# A nanobody against the helical face of a HEPN domain

A glutamate projects from the middle of a largely helical surface on the target, a bacterial HEPN domain-containing protein, and meets two loops of the starting nanobody at once. All structures and binding effects described here are computational predictions, with no experimental measurement behind them.

Target sequence: MGRHRGRPRQTELRRAVSAAYYAIFHVLAACGANLLVGTTRAHRSQPAWRQTYRSLEHRQAKNQCNIRQVMNRFPADIQAFGEQFVAMQVRRHEADYDPLATFSRSTVQQWIDETEKVIDLFQKTQRLDRCAFAVFVLFKLRR

Starting nanobody: QVQLQESGGGLVQAGGSLRLSCAASGNIYDINSMGWYRQAPGKEREFVAAITLWDKAEYADSVKGRFTISRDNAKNTVYLQMNSLKPEDTAVYYCASRFGSYWGQGTQVTVSS

In silico complex, binder last:
Amino acid sequence: MGRHRGRPRQTELRRAVSAAYYAIFHVLAACGANLLVGTTRAHRSQPAWRQTYRSLEHRQAKNQCNIRQVMNRFPADIQAFGEQFVAMQVRRHEADYDPLATFSRSTVQQWIDETEKVIDLFQKTQRLDRCAFAVFVLFKLRR
Amino acid sequence: QVQLQESGGGLVQAGGSLRLSCAASGNIYDINSMGWYRQAPGKEREFVAAITLWDKAEYADSVKGRFTISRDNAKNTVYLQMNSLKPEDTAVYYCASRFGSYWGQGTQVTVSS
């Protein structure tokens, strides 16, 4: 139960924002590694899986999720995932680097709940759509 | 700090049309995906339509083909074009964020037979 029920410390709220962002970030990284390399240890290269997982870059993924001409091709639940990813990255940056930003418990909880809903819906989308999205965010389009 | 203001409701005869508007203000990351819900007297609030930031629309089966959701991101406004209205479309229509975290006050739509 047990926590102080009044105004929580800003450091705790900032950590919660960062944790929510890393949850959605790591869902995307795992999605890419599993779909491109393989899900089971017995049937995949562990070094390749690790390299693919680690290839997701914060700024690049945000930039790709803002490319309307490609994002509008995905189902709505993948588009919502991309929207939440960008929003949470911006919020995490404020939580990590803006000493004047303040966060309320209710707003942070709302962001956590939205992030959980978006992740759940994303994982229920068609495998081929998730694969196409993962490729799009992991790799720049050749130009 | 998100504020949603619906307009465009009213009384219309069956077969008619209405266009609802929802003006949104506040932090843009809180109003990316938006939608419309409705509640008829004595019934639970139900999903009508939603639209992503990039114009991908979803609809309840009961309104597909008759209703069109759209948005103007320059104005932070979401629209619901309602055609071929039926008496069963009578309800208070609410603009809301996609996951129901923010709601407008609602606008009444009444369809007479």

Residues are numbered sequentially along each chain, without an antibody numbering scheme. The glutamate is the target's Glu83, contacted by CDR1 and CDR2. CDR1 also reaches Arg91, CDR2 covers the stretch from Asn66 to Gln79, and CDR3 extends to the helix bearing Glu114. Each round makes substitutions in the template, the best nanobody so far, and is judged against it.

## The CDR2 and CDR3 flanks

Round 1 changes Asp55 to Phe in CDR2 and Phe99 to Leu in CDR3, and computed binding goes down. Asp55 forms a salt bridge with the target's Arg68, which phenylalanine cannot do, while Phe99 lies against its Lys117, Val118 and Leu121. The variant cannot be placed reliably, and either substitution could be responsible.

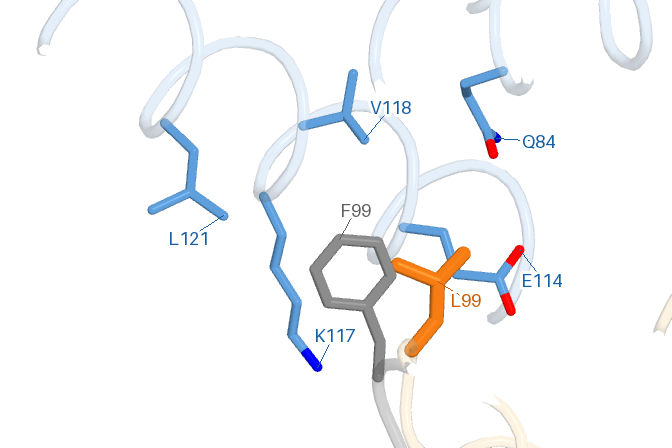
Phe99 to Leu, overlaid on the template's pose near Lys117, Val118 and Leu121, with the old side chain gray, the new one orange and target residues blue. These views use one predicted model apiece and draw its polar contacts as dashes; the text goes by what most predictions agree on, which may be fewer bonds.

In round 2, Lys56 to Thr in CDR2 sends computed binding sharply up. The lysine rests against the target's Ala76 and Gln79, whereas threonine hydrogen-bonds to Gln79. A short hydroxyl-bearing side chain probably meets this amide at less cost in flexibility than a long one. Thr56 enters the template.

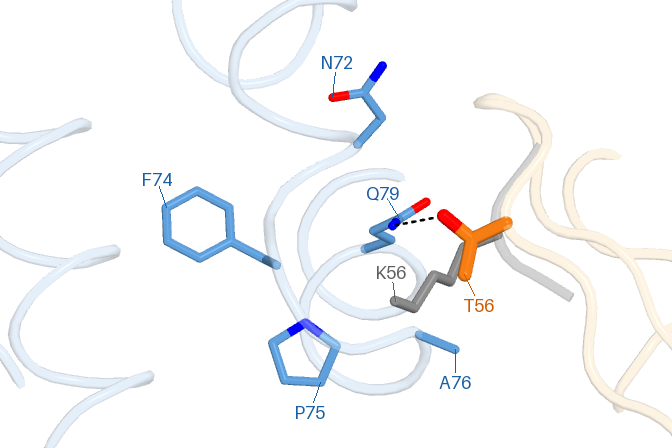
Lys56 to Thr beside the target's Ala76 and Gln79.

Round 3 tries Phe99 to Ser, and computed binding goes far down. No dependable pose emerges, but small, polar serine presumably cannot cover the target's Val118, Leu121 and the hydrocarbon stem of Lys117 as the ring does.

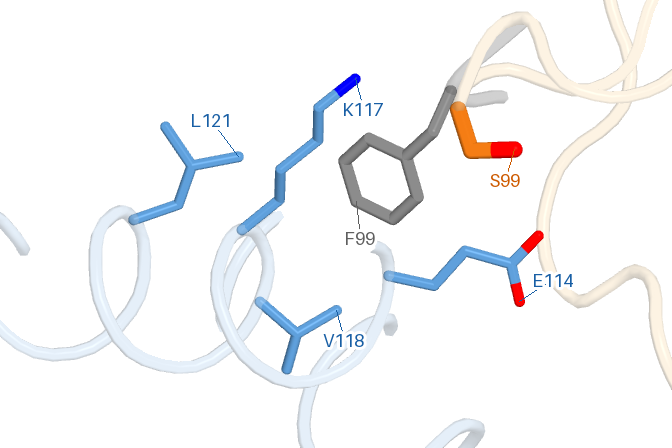
Phe99 to Ser, overlaid on the template's pose near Lys117, Val118 and Leu121.

With Glu58 to His in CDR2, round 4 brings computed binding steeply down and leaves the pose uncertain. Glu58 touches the target's Ala76 and in the starting design lies near Asp77, so removing its negative charge might have been expected to help. The contacts do not explain the loss.

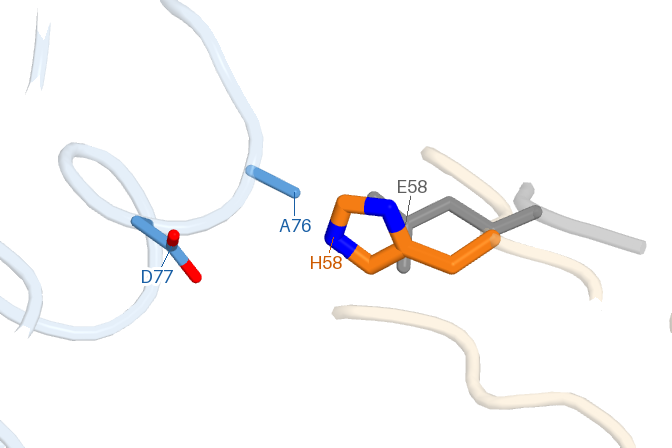
Glu58 to His near the target's Ala76 and Asp77.

## Around Glu83 and Glu114

Round 5 combines Asn32 to Asp with Ser33 to Gly in CDR1, and computed binding drops greatly, with no reliable pose. Asn32 sits against the target's Glu83, and Ser33 hydrogen-bonds to it through both backbone and side chain. Aspartate would bring a like charge and glycine removes the hydroxyl, so both are plausible causes.

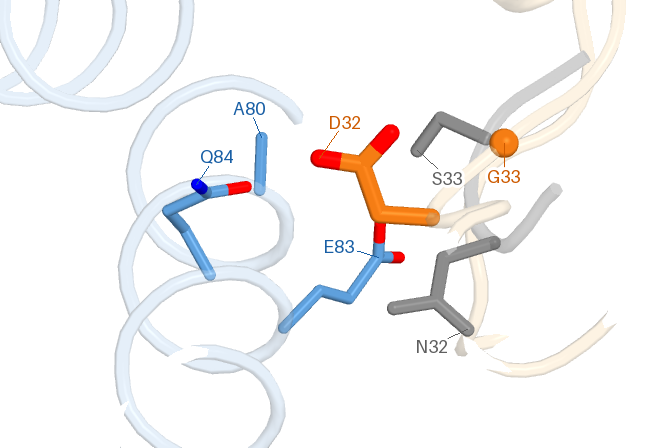
Asn32 to Asp and Ser33 to Gly, overlaid on the template's pose around Glu83.

Round 6 pairs Ser97 to Arg with Phe99 to Leu in CDR3, and computed binding goes up. Ser97 has no lasting contact, but the longer, positive arginine forms a salt bridge with the target's Glu114. Leu99 keeps the target's Lys117 and Leu121 while giving up Val118. Both are carried forward, with their separate contributions unknown. Leucine's acceptance here casts suspicion on Phe55 in round 1.

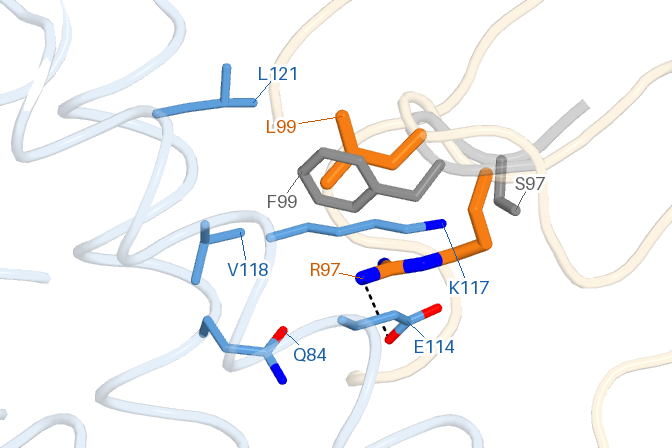
Ser97 to Arg and Phe99 to Leu facing Glu114, Lys117, Val118 and Leu121.

After Thr56 to Gly in round 7, computed binding goes sharply down and the pose becomes uncertain. Glycine cannot make threonine's side-chain hydrogen bond to the target's Gln79 and may loosen the loop. The gain in round 2 therefore seems to involve more than shedding lysine's bulk.

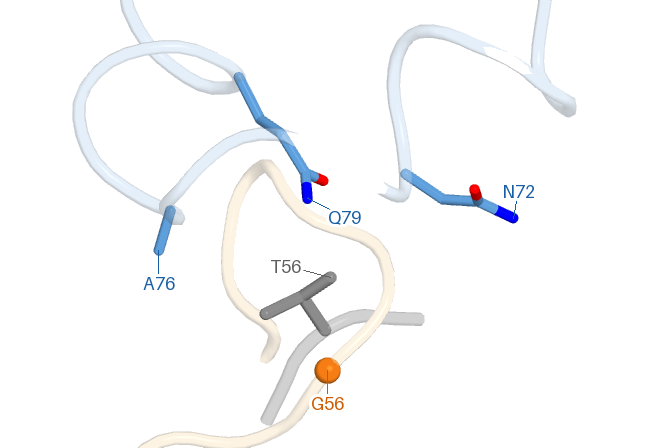
Thr56 to Gly, overlaid on the template's pose near Ala76 and Gln79.

Round 8 introduces Asp30 to Arg in CDR1 and Thr52 to Ile in CDR2, and computed binding falls a long way. Asp30 forms a salt bridge with the target's Arg91, which arginine would be expected to repel. Thr52 nestles against the target's Ala76 and Gln79, hydrogen-bonding to the latter through a hydroxyl that isoleucine lacks. No trustworthy pose is available to test either explanation.

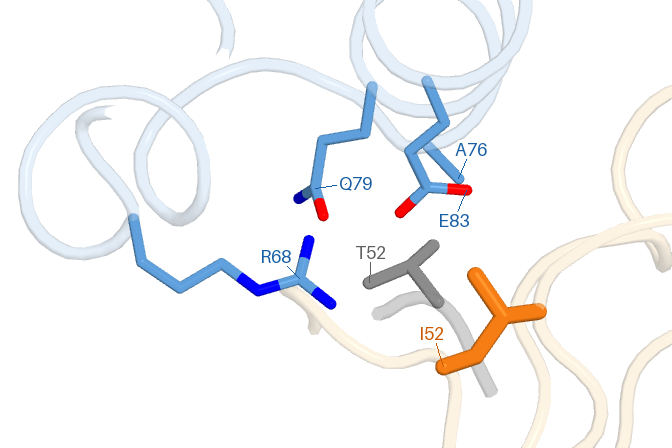
Thr52 to Ile among the target's Ala76, Gln79 and Glu83.

In round 9, Asn32 to Val and, in CDR3, Ser101 to Asn take computed binding far down. Valine still touches the target's Glu83, but Ser101's hydrogen bond to Glu114 gives way to a glancing contact with Lys117. The pose shifts, and the binder's Glu58 and Arg98 leave the target's Ala76, so the damage may be distributed.

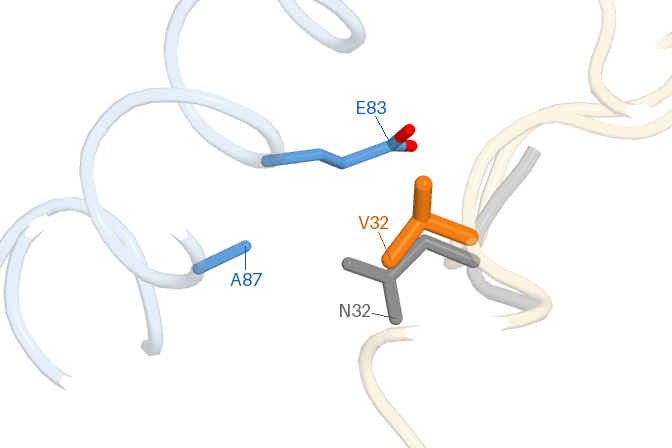
Asn32 to Val beside the target's Glu83 and Ala87.

Round 10 makes Leu53 to Lys in CDR2 and Arg97 to His, and computed binding goes up. Lys53 preserves leucine's backbone hydrogen bond and close contact with the target's Glu83, and adds a hydrogen bond to Asn66. His97 lies against the target's Glu114 without arginine's salt bridge. The binder's Trp54 gains a backbone hydrogen bond to Arg68 and its Ser101 settles against Glu114, while Trp54 leaves Asn72 and the binder's Tyr102 eases away from Gln110. Lysine's polar tip may supply the gain, but neither substitution is tested alone. Both join the template.

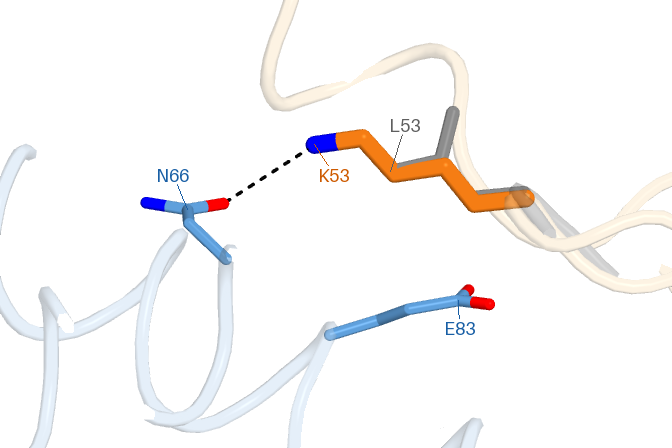
Leu53 to Lys with the target's Asn66 and Glu83.

## From Arg68 to Gln79

Round 11 joins Thr56 to Gly with Arg98 to His in CDR3, and computed binding goes steeply down, without a credible pose. Arg98 contacts the target's Ala76 and forms a salt bridge with Asp77, which the shorter, mostly neutral histidine is unlikely to keep. However, Gly56, lacking the bond to the target's Gln79, was already costly alone, so histidine's effect is unclear.

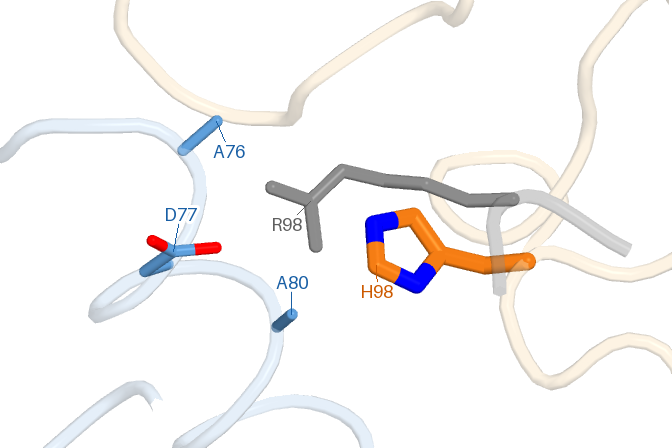
Arg98 to His, overlaid on the template's pose near Ala76, Asp77 and Ala80.

Ser33 to Val and Asp55 to Arg, in round 12, send computed binding far down. Val33 touches the target's Ala80 instead of hydrogen-bonding to Glu83, and Arg55 finds no stable partner where aspartate paired with the target's Arg68. The binder's Tyr29 also loses Val86 and Val90, and its Lys53 loses Asn66. New contacts with the target's Asn72 and Leu121 apparently do not compensate.

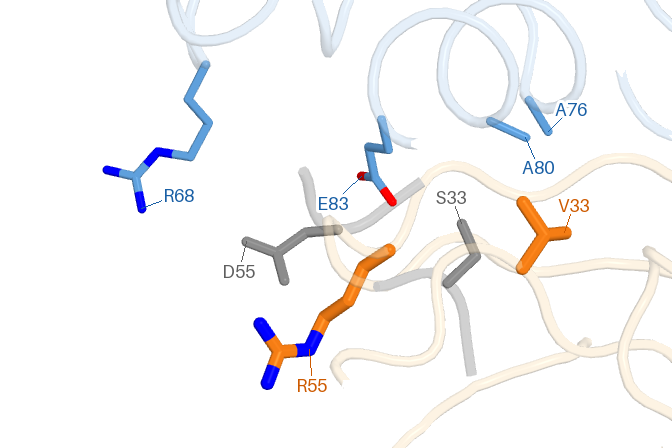
Ser33 to Val and Asp55 to Arg with the target's Arg68, Ala80 and Glu83.

Round 13 restores two starting residues, Thr56 to Lys and His97 to Ser, and computed binding declines greatly. The pose is unresolved, but the substitutions remove the threonine bonded to the target's Gln79 and the ring resting on Glu114. Given round 2, lysine may account for much of the loss.

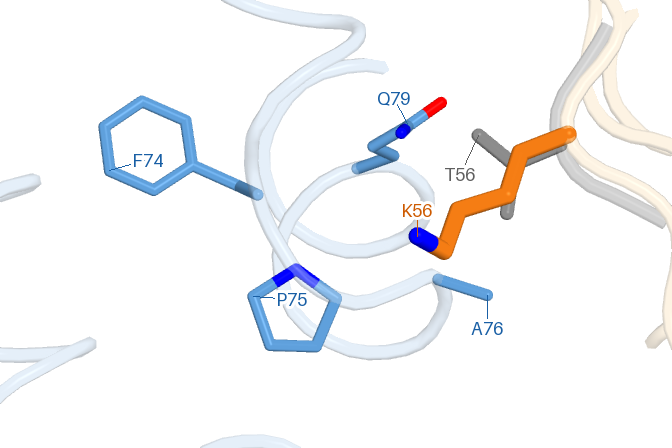
Thr56 to Lys near the target's Ala76 and Gln79.

With Thr52 to Ala and Leu99 to Phe in round 14, computed binding goes sharply down. Leu99 by now contacts only the target's Lys117, and phenylalanine adds Glu114, Val118 and Leu121, while the binder's Arg98 gains a hydrogen bond to the backbone of Ala76. Alanine, however, merely grazes the target's Gln79 and Glu83. The binder's Asn32 slips off Glu83, and the backbone hydrogen bonds of Ser33 and Trp54 disappear. Broader hydrophobic contact seems unable to offset a loosened polar centre.

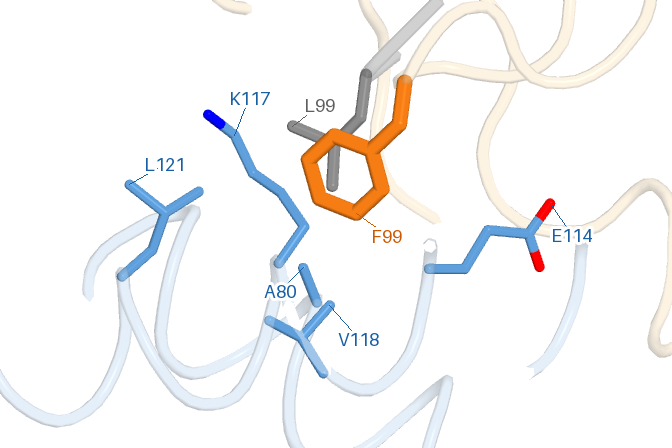
Leu99 to Phe against the target's Glu114, Lys117, Val118 and Leu121.

## The CDR1 edge near Val90 and Arg91

Round 15 changes Tyr29 to Thr in CDR1 and Tyr102 to Phe in CDR3, and computed binding drops heavily. Tyr29 spreads over the target's Val86, Ala87 and Val90, whereas threonine only brushes Ala87 and Arg91. Phe102 sits closer to the target's Gln110 than tyrosine does, and the binder's Trp54 trades its bond to Arg68 for contact with Asn72. The uncovered hydrophobic patch is the likeliest cause.

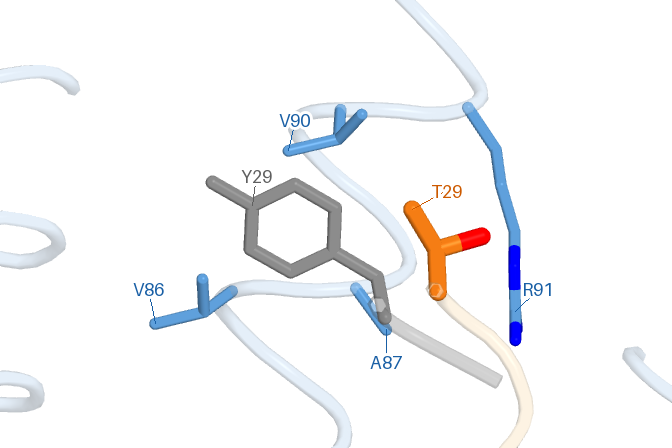
Tyr29 to Thr over the target's Val86, Ala87, Val90 and Arg91.

In round 16, Tyr29 to Ser accompanies Thr56 to Lys, and computed binding goes far down, with no settled pose. Serine is probably too small to cover the same patch, but the simultaneous loss of the threonine bonded to the target's Gln79 prevents assigning blame.

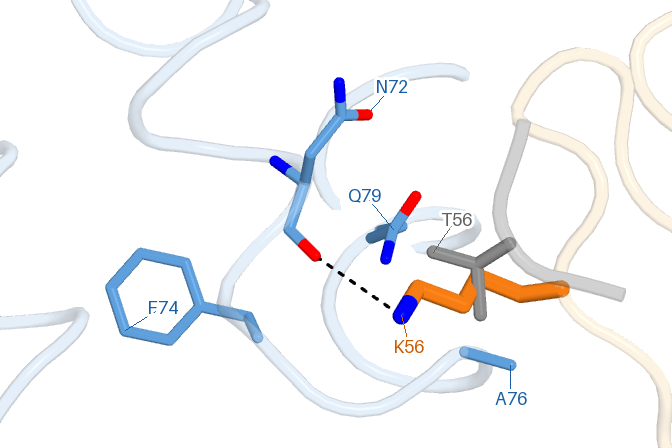
Thr56 to Lys beside the target's Asn72, Ala76 and Gln79.

Round 17 tests Asp30 to Trp, and computed binding goes steeply down. The salt bridge to the target's Arg91 disappears, and tryptophan settles on Ala87 and Val90 while the binder's Tyr29 loses those residues and Val86. Although Trp54 regains the target's Asn72, the new ring appears to sacrifice a charge pair only to displace its neighbour.

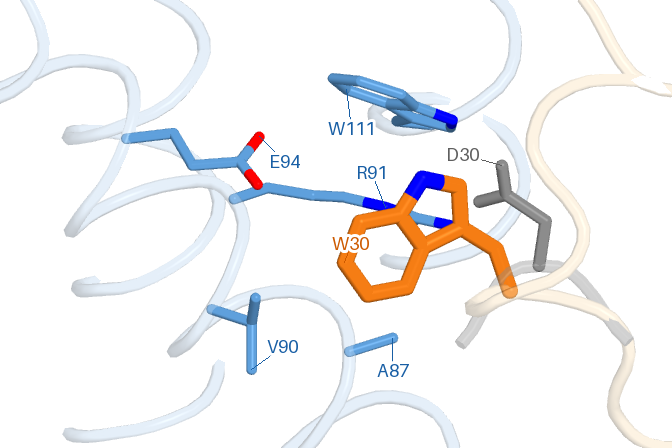
Asp30 to Trp near the target's Ala87, Val90 and Arg91.

## What the target asks of a binder

The best design is the template from round 10, carrying Lys53, Thr56, His97 and Leu99. Its computed binding is far above that of the start, and its interface is predicted with confidence.

Final nanobody: QVQLQESGGGLVQAGGSLRLSCAASGNIYDINSMGWYRQAPGKEREFVAAITKWDTAEYADSVKGRFTISRDNAKNTVYLQMNSLKPEDTAVYYCAHRLGSYWGQGTQVTVSS

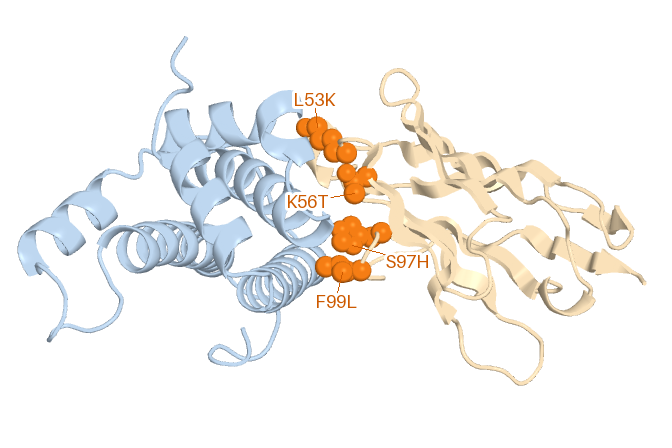
The final complex, with the target pale blue, the binder pale orange and side chains that differ from the start as orange spheres.

The predictions favor a polar centre, with small hydroxyl-bearing residues at binder positions 33, 52 and 56 bonding to the target's Glu83 and Gln79, and Lys53 reaching Asn66. Around it they favor complementary charges: the binder's Asp30, Asp55 and Arg98 opposite Arg91, Arg68 and Asp77. At the edges, the best design keeps aromatic rings at 29, over the target's Val86, Ala87 and Val90, and at 54, against Met71 and its neighbours. A sizeable hydrophobic residue suits 99, while histidine or arginine at 97 and serine at 101 meet the target's Glu114.

The clearest things to avoid, from single substitutions, are glycine or lysine at 56, serine at 99, histidine at 58 and tryptophan at 30. Paired substitutions argue more tentatively against reversing the charges, shrinking Tyr29 or removing the other hydroxyls that face Glu83, Gln79 and Glu114.